# Mutating a minibinder against a DUF4926 domain-containing protein

The target is a DUF4926 domain-containing protein from Pseudomonadota.

Target sequence: MSSKEYKVVYSLFDVVVLIEDIPEEGLRAGMKGAIIEIYSQPVEGYEIEFCDEQGRTVSQLALSSNQFQLYK

Starting binder sequence: SPARDFHAAMDYFERVYLDAVGSGEPMSPEDIRDLEAALAELQEYYRENVAVLEDKQLVKILVLRSRMRHALEAAARQ

Structure prediction before any mutation:
């Protein structure tokens, strides 16, 4: 086995959980969203949409992979 | 089971969405019709299954529905 780090590979519409609050966006740790776009430029990033229980967008923003984790 | 049915249903809805918007080109009339039909089917799927959906499944449905609506609204404004 190589000594390389193991990374989660994200795909479109994967459901993710926010790790820390982002108060300026009205987001709290534990909120769930889904990936709607994946960016490679200038660095790896993920557009994530968070919706309320009625399906209205709470926030849509680009995050880096250290700000969320896969929701199993 | 609901879990197996869910994956197959979402694969279908995601494929219709990505086929319609994934190229970055404006949607054709056929793309619009396909996406409208898929949106209606997704809403019916949600209604029929909401009592047994898990949080993860609900989030995926709601976000995909949001994306489909956004694409159709954008197309209608052109």
């Amino acid at each position: 086995m190589s000594s390389k780090e193991y990374k989660v590979v994200y795909s479109l519409f994967d459901v993710v959980v926010l790790i820390e609050d982002i108060p300026e966006e009205g987001l709290r740790a534990g909120m769930k969203g889904a990936i709607i776009e994946i960016y490679s430029q200038p660095v790896e990033g993920y557009e994530i949409e968070f919706c309320d229980e009625q399906g209205r967008t709470v926030s849509q923003l680009a995050l880096s992979s250290n700000q969320f984790q896969l929701y199993k | 089971s609901p879990a197996r049915d869910f994956h197959a249903a979402m694969d279908y809805f995601e494929r219709v969405y990505l086929d319609a918007v994934g190229s970055g080109e404006p949607m054709s009339p056929e793309d619009i019709r396909d996406l409208e039909a898929a949106l209606a089917e997704l809403q019916e799927y949600y209604r029929e299954n909401v009592a047994v959906l898990e949080d993860k499944q609900l989030v995926k449905i709601l976000v995909l529905r949001s994306r489909m609506r956004h694409a159709l609204e954008a197309a209608a404004r052109q």

Every structure and binding outcome here comes from computation, with no experimental measurement behind it.

## Helices 1 and 3 along the target's loops

Design 1. Binder Glu14 to Asp and Leu62 to Tyr — predicted call: worse. In the starting binder, our first working design, Glu14 on helix 1 rests against target Phe13, and Leu62 on helix 3 lies against target Glu53 and Gly55. The variant cannot be placed reliably on the target. Aspartate may be too short to reach the ring, or tyrosine may fit the loop poorly, but the effects cannot be separated.

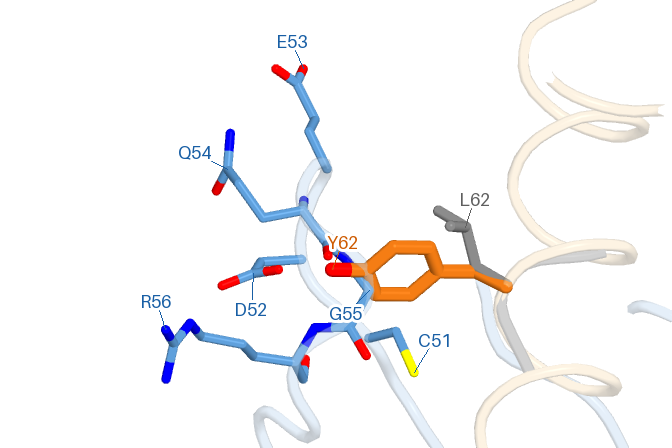
Leu62 to Tyr, overlaid on the earlier pose, with the old side chain in gray, the new one in orange and target residues Cys51 through Arg56 in blue. These views use one predicted model apiece and draw its polar contacts as dashes; only those that persist from model to model count as bonds in the text.

Design 2. Changing binder Arg65 to Lys is expected to make binding weaker. Arg65, on helix 3, donates a hydrogen bond to the backbone of target Gln54, and with lysine no dependable complex emerges. The positive charge is conserved, so arginine's reach or its broad guanidinium group is probably what matters.

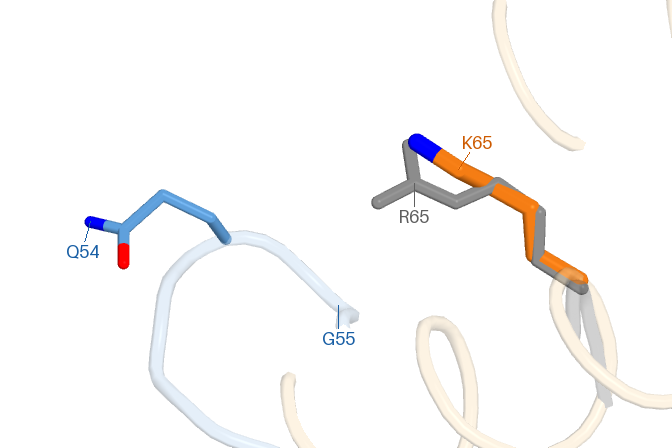
Arg65 to Lys, overlaid on the earlier pose beside target Gln54 and Gly55.

Design 3. Summary for binder Lys56 to Glu: a neutral change in predicted binding. Lys56, on helix 3, touches target Val15, Tyr71 and Lys72 and hydrogen-bonds to the Tyr71 backbone. Glutamate keeps only the contacts with Val15 and Tyr71, which suggests that the carbon stem of either side chain can serve here. The working design keeps lysine.

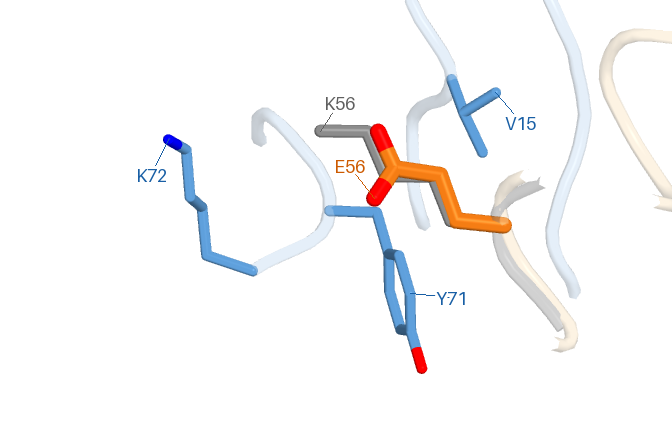
Lys56 to Glu beside target Val15, Tyr71 and Lys72.

## Around target Phe13 and Glu49

Design 4. Entry note: the variant with binder Val63 to Arg and Arg67 to Met is predicted to bind less tightly than the working design. Both positions face the target's strands from helix 3. Val63 sits against target Ala34 and Glu49, while Arg67 lies along target Phe13 and Ile36, forms a salt bridge with Glu49 and hydrogen-bonds to Gln60.

The variant has no trustworthy placement. Crowding at position 63 and the loss of charge pairing at position 67 are both plausible causes.

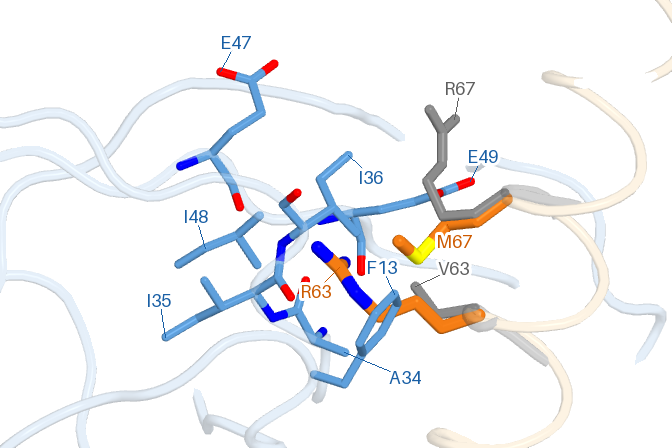
Val63 to Arg and Arg67 to Met, overlaid on the earlier pose near target Phe13, Ala34, Ile36 and Glu49.

Design 5. Binder Tyr17 to Asp — computed call: worse. Tyr17, on helix 1, leans against target Phe13, and after the mutation the binding geometry is uncertain. A short, charged side chain is probably a poor substitute for an aromatic ring that covers a hydrophobic neighbor.

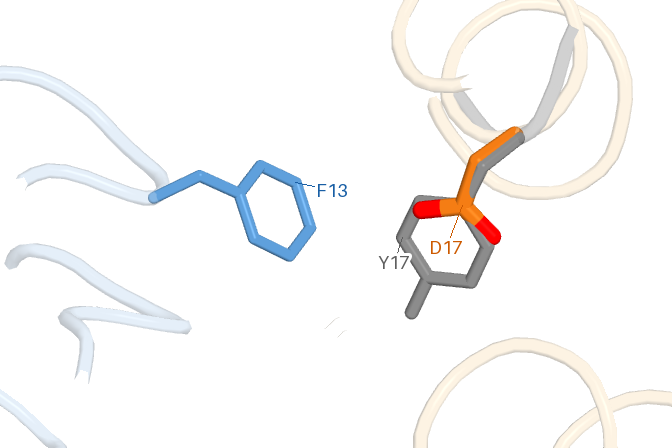
Tyr17 to Asp, overlaid on the earlier pose next to target Phe13.

Design 6. Adding Tyr17 to Met and Arg67 to Leu to the binder is expected to weaken binding. Again there is no reliable complex to inspect. Both replacements are hydrophobic and could in principle meet target Phe13, but leucine cannot reproduce arginine's polar bonds to target Glu49 and Gln60. Losing the tyrosine ring may also contribute.

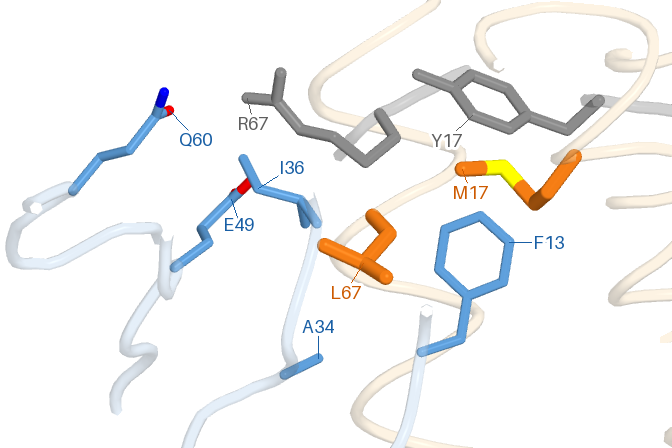
Arg67 to Leu and Tyr17 to Met with target Phe13, Ala34, Ile36, Glu49 and Gln60.

Design 7. Summary for binder Glu14 to Ile and His70 to Lys: a large predicted improvement. Position 14 still touches target Phe13, now with a hydrophobic side chain in place of an acid. His70, on helix 3, has no stable partner, whereas Lys70 forms a salt bridge with target Glu49 and a hydrogen bond to target Thr57.

Both changes make chemical sense, but they arrive together, so neither can take the credit alone. This becomes the working design.

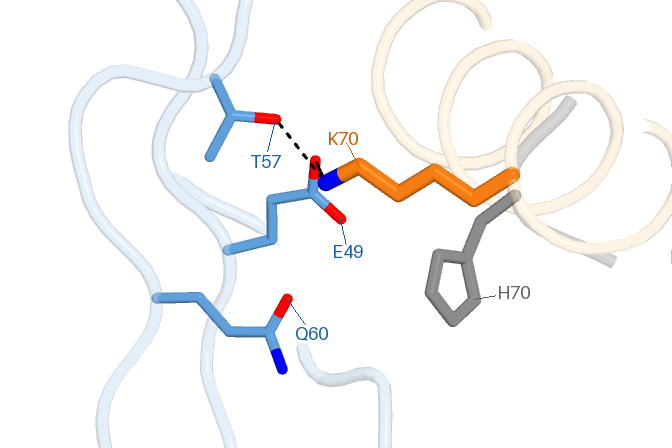
His70 to Lys with target Glu49, Thr57 and Gln60.

## The surface around target Leu12, Phe13 and Val15

Design 8. Entry note: with binder Lys56 to Glu and Val59 to Leu, modelled binding is far weaker than in the working design. Glu56 retains the contacts with target Val15 and Tyr71 and adds target Lys72. Leu59, on helix 3, meets target Val15, Lys32 and Gly33 just as valine does, but neighboring binder Lys60 loses its contact with Val15.

Because Glu56 alone is neutral in design 3, suspicion falls on leucine, whose different shape may hold the helix away from the strands. The background has changed since then, so this remains an inference.

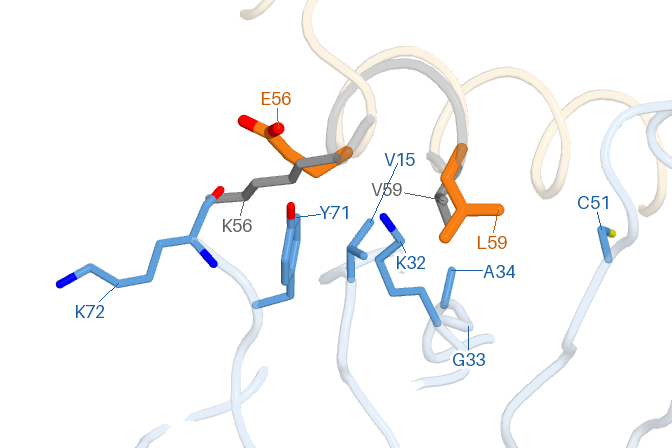
Val59 to Leu and Lys56 to Glu near target Val15, Lys32, Gly33, Tyr71 and Lys72.

Design 9. Binder Leu18 to Pro — predicted call: far worse. Leu18, on helix 1, makes a hydrophobic contact with target Leu12, while proline has no lasting contact with the target. Proline also lacks the backbone NH used in helical hydrogen bonding, so it may distort the helix that presents Ile14 and Tyr17.

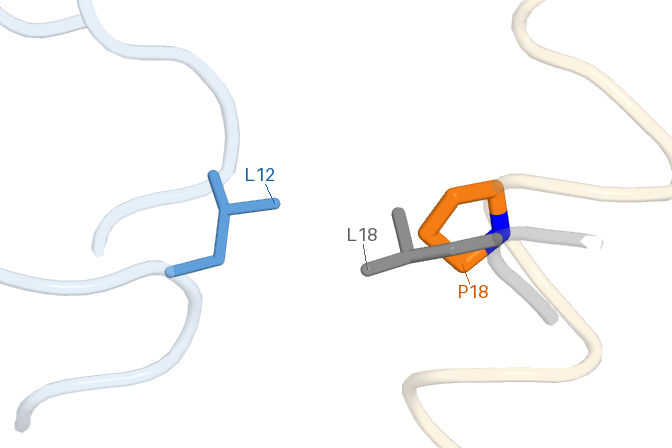
Leu18 to Pro beside target Leu12.

Design 10. Introducing Ile14 to Lys and Arg67 to Gln into the binder is predicted to loosen binding. Lys14 still touches target Phe13. Gln67 stays against target Phe13 and Ile36 and hydrogen-bonds to Glu49 and Gln60, but its salt bridge is gone.

Binder Lys70 gains a hydrogen bond to target Gln60, apparently too little to compensate. The cost could come from neutralizing position 67, from putting a charge beside the target's ring, or from both.

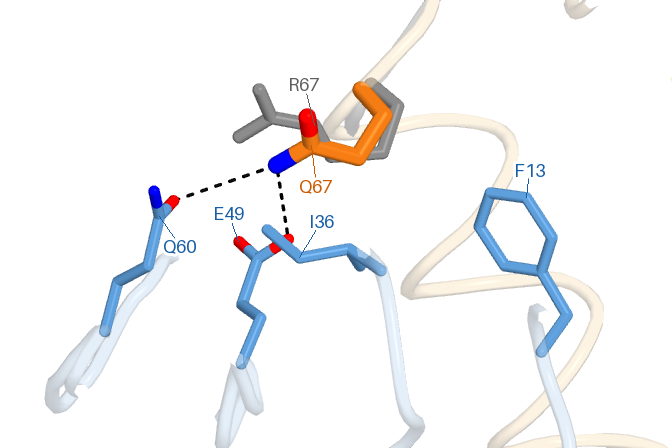
Arg67 to Gln with target Phe13, Ile36, Glu49 and Gln60.

Design 11. Summary for binder Leu18 to Phe: a large computed setback. Phenylalanine keeps the contact with target Leu12 and also reaches target Phe13, so the contacts do not explain the result. The rigid ring may fit this loop less comfortably than leucine does.

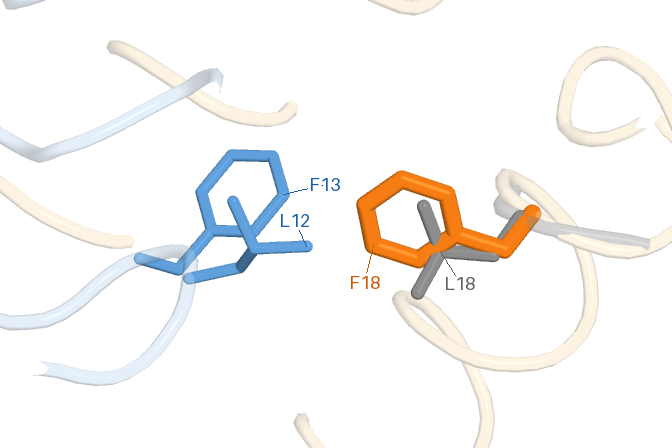
Leu18 to Phe beside target Leu12 and Phe13.

Design 12. Entry note: the binder's Val59 to Ala variant is predicted to bind far less tightly than the working design. Alanine still reaches target Val15 but loses Lys32 and Gly33. Glycine has no side chain, so the target likely offers a shallow hollow here that valine fills and alanine leaves open.

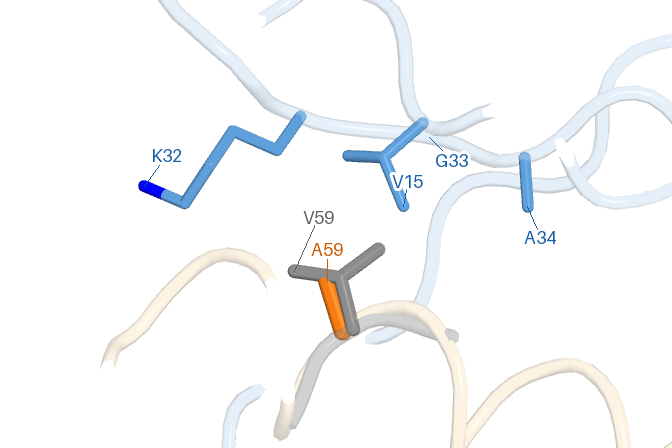
Val59 to Ala with target Val15, Lys32, Gly33 and Ala34.

Design 13. Binder Val59 to Ile and Lys70 to His — predicted call: about the same. Isoleucine keeps valine's partners and adds target Tyr71, while histidine gives up the bonds to target Glu49 and Thr57. Isoleucine branches at the beta carbon, as valine does and leucine does not, which may explain why it is tolerated.

Either Ile59 offsets the loss of Lys70, or Lys70 contributes little and Ile14 supplies much of the gain in design 7. The working design keeps Val59 and Lys70.

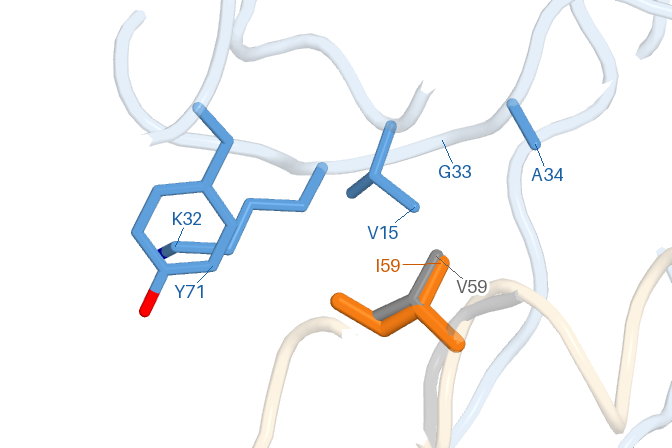
Val59 to Ile with target Val15, Lys32, Gly33, Ala34 and Tyr71.

## Helix 2 and the start of helix 3

Design 14. Adding Val50 to Arg to the binder is expected to make binding tighter. Position 50 is on helix 2, and neither residue touches the target consistently, so the contacts offer no explanation. Long-range attraction to the acidic target or a subtle change in the binder's fold is possible. Arg50 joins the working design.

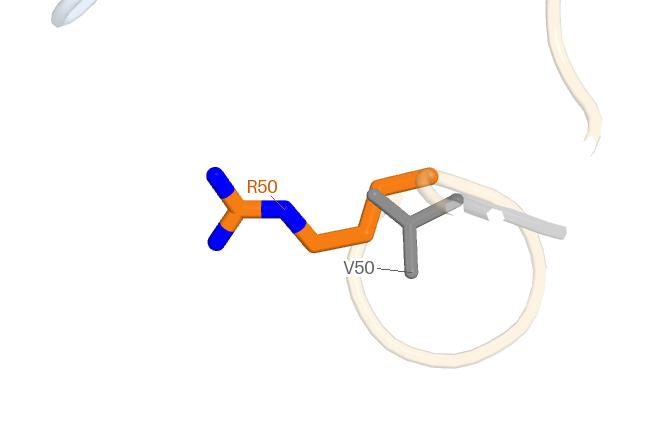
Val50 to Arg, with no target residue near enough to be drawn.

Design 15. Summary for binder Lys56 to Glu on this background: a predicted improvement. Both side chains lie against target Val15 and Tyr71, and binder Asp55 loses its contact with Tyr71, none of which accounts for a gain.

The same mutation is neutral in design 3, so its value seems to depend on the rest of the binder, which now carries Ile14, Arg50 and Lys70. Glu56 is carried forward.

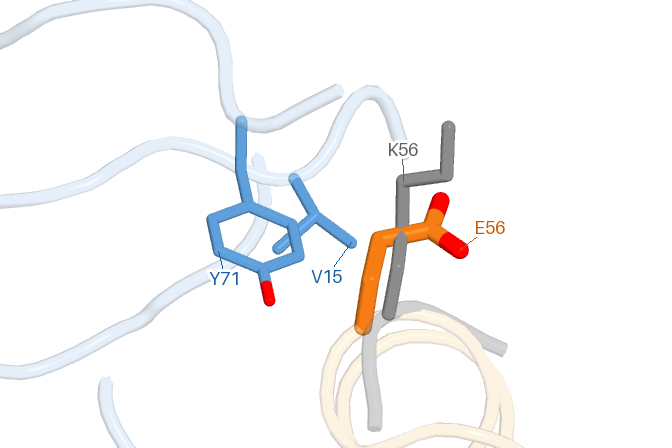
Lys56 to Glu beside target Val15 and Tyr71.

## The target's Glu53 and Phe13 loops

Design 16. Entry note: the binder's Leu62 to Arg variant is modelled to bind about as tightly as the working design. Leucine touches target Gly55, whereas arginine lies along target Glu53 and hydrogen-bonds to its backbone. Binder Ser66 also gains a hydrogen bond to target Thr57. These polar bonds may only repay the lost contact and the cost of displacing water, and Leu62 stays.

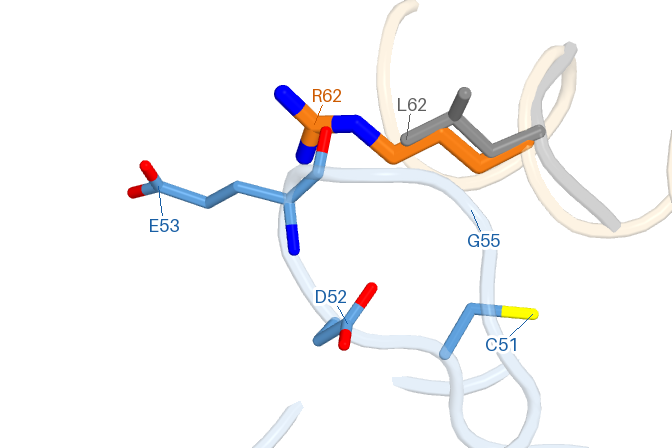
Leu62 to Arg with target Cys51, Asp52, Glu53 and Gly55.

Design 17. Binder Ile14 to Met and Leu64 to Ile — computed call: far worse. Position 14 on helix 1 and position 64 on helix 3 both touch target Phe13 before and after, but binder Lys60 loses its contact with that ring. Since both replacements are hydrophobic, the fit around Phe13 seems to depend on exact shape. Neither mutation is tested alone, and neither is kept.

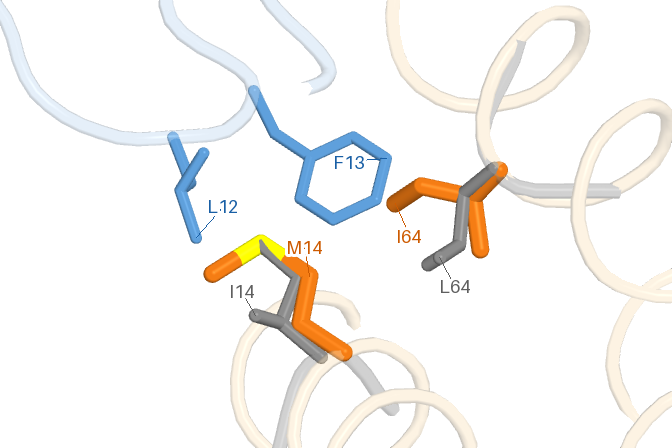
Ile14 to Met and Leu64 to Ile beside target Leu12 and Phe13.

## The whole interface

The best design overall is design 15, which carries Glu14 to Ile, Val50 to Arg, Lys56 to Glu and His70 to Lys. It is predicted to bind far better than the starting binder, and its interface is modelled with confidence.

Final binder sequence: SPARDFHAAMDYFIRVYLDAVGSGEPMSPEDIRDLEAALAELQEYYRENRAVLEDEQLVKILVLRSRMRKALEAAARQ

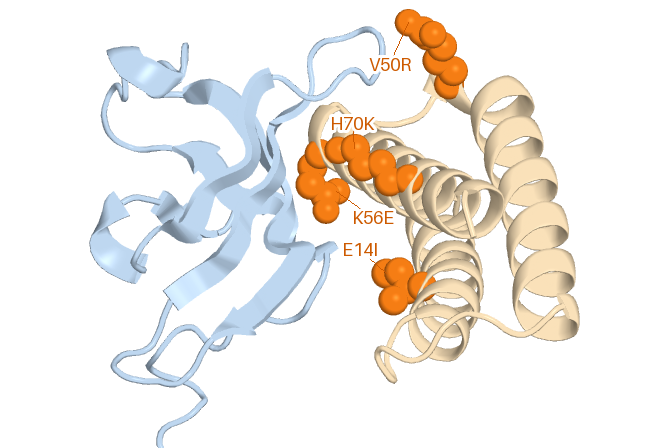
The final complex, with the target in pale blue, the binder in pale orange and the side chains that differ from the start as orange spheres.

The predictions favor a closely fitted, largely hydrophobic surround for target Phe13, built from binder Ile14, Tyr17, Val63 and Leu64 together with Lys60 and Arg67. Beside it, target Leu12 is best served by leucine at binder position 18, among the residues tried. The strand surface at target Val15, Lys32 and Gly33 favors a beta-branched residue at position 59, either valine or possibly isoleucine.

Around target Glu49, they favor positive charge and hydrogen-bond donors from binder Ser66, Arg67 and Lys70. Every design that replaces Arg67 fares worse, although each carries another mutation, and the need for Lys70 is less certain. At the edges, binder position 65 favors arginine over lysine, and position 62 accepts leucine or arginine. Arg50 and, in the final background, Glu56 improve predicted binding without making new contacts.

The predictions argue against aspartate at binder position 17, proline or phenylalanine at 18, and alanine or probably leucine at 59. Paired mutations also cast doubt on arginine at 63, and on even conservative hydrophobic swaps around target Phe13.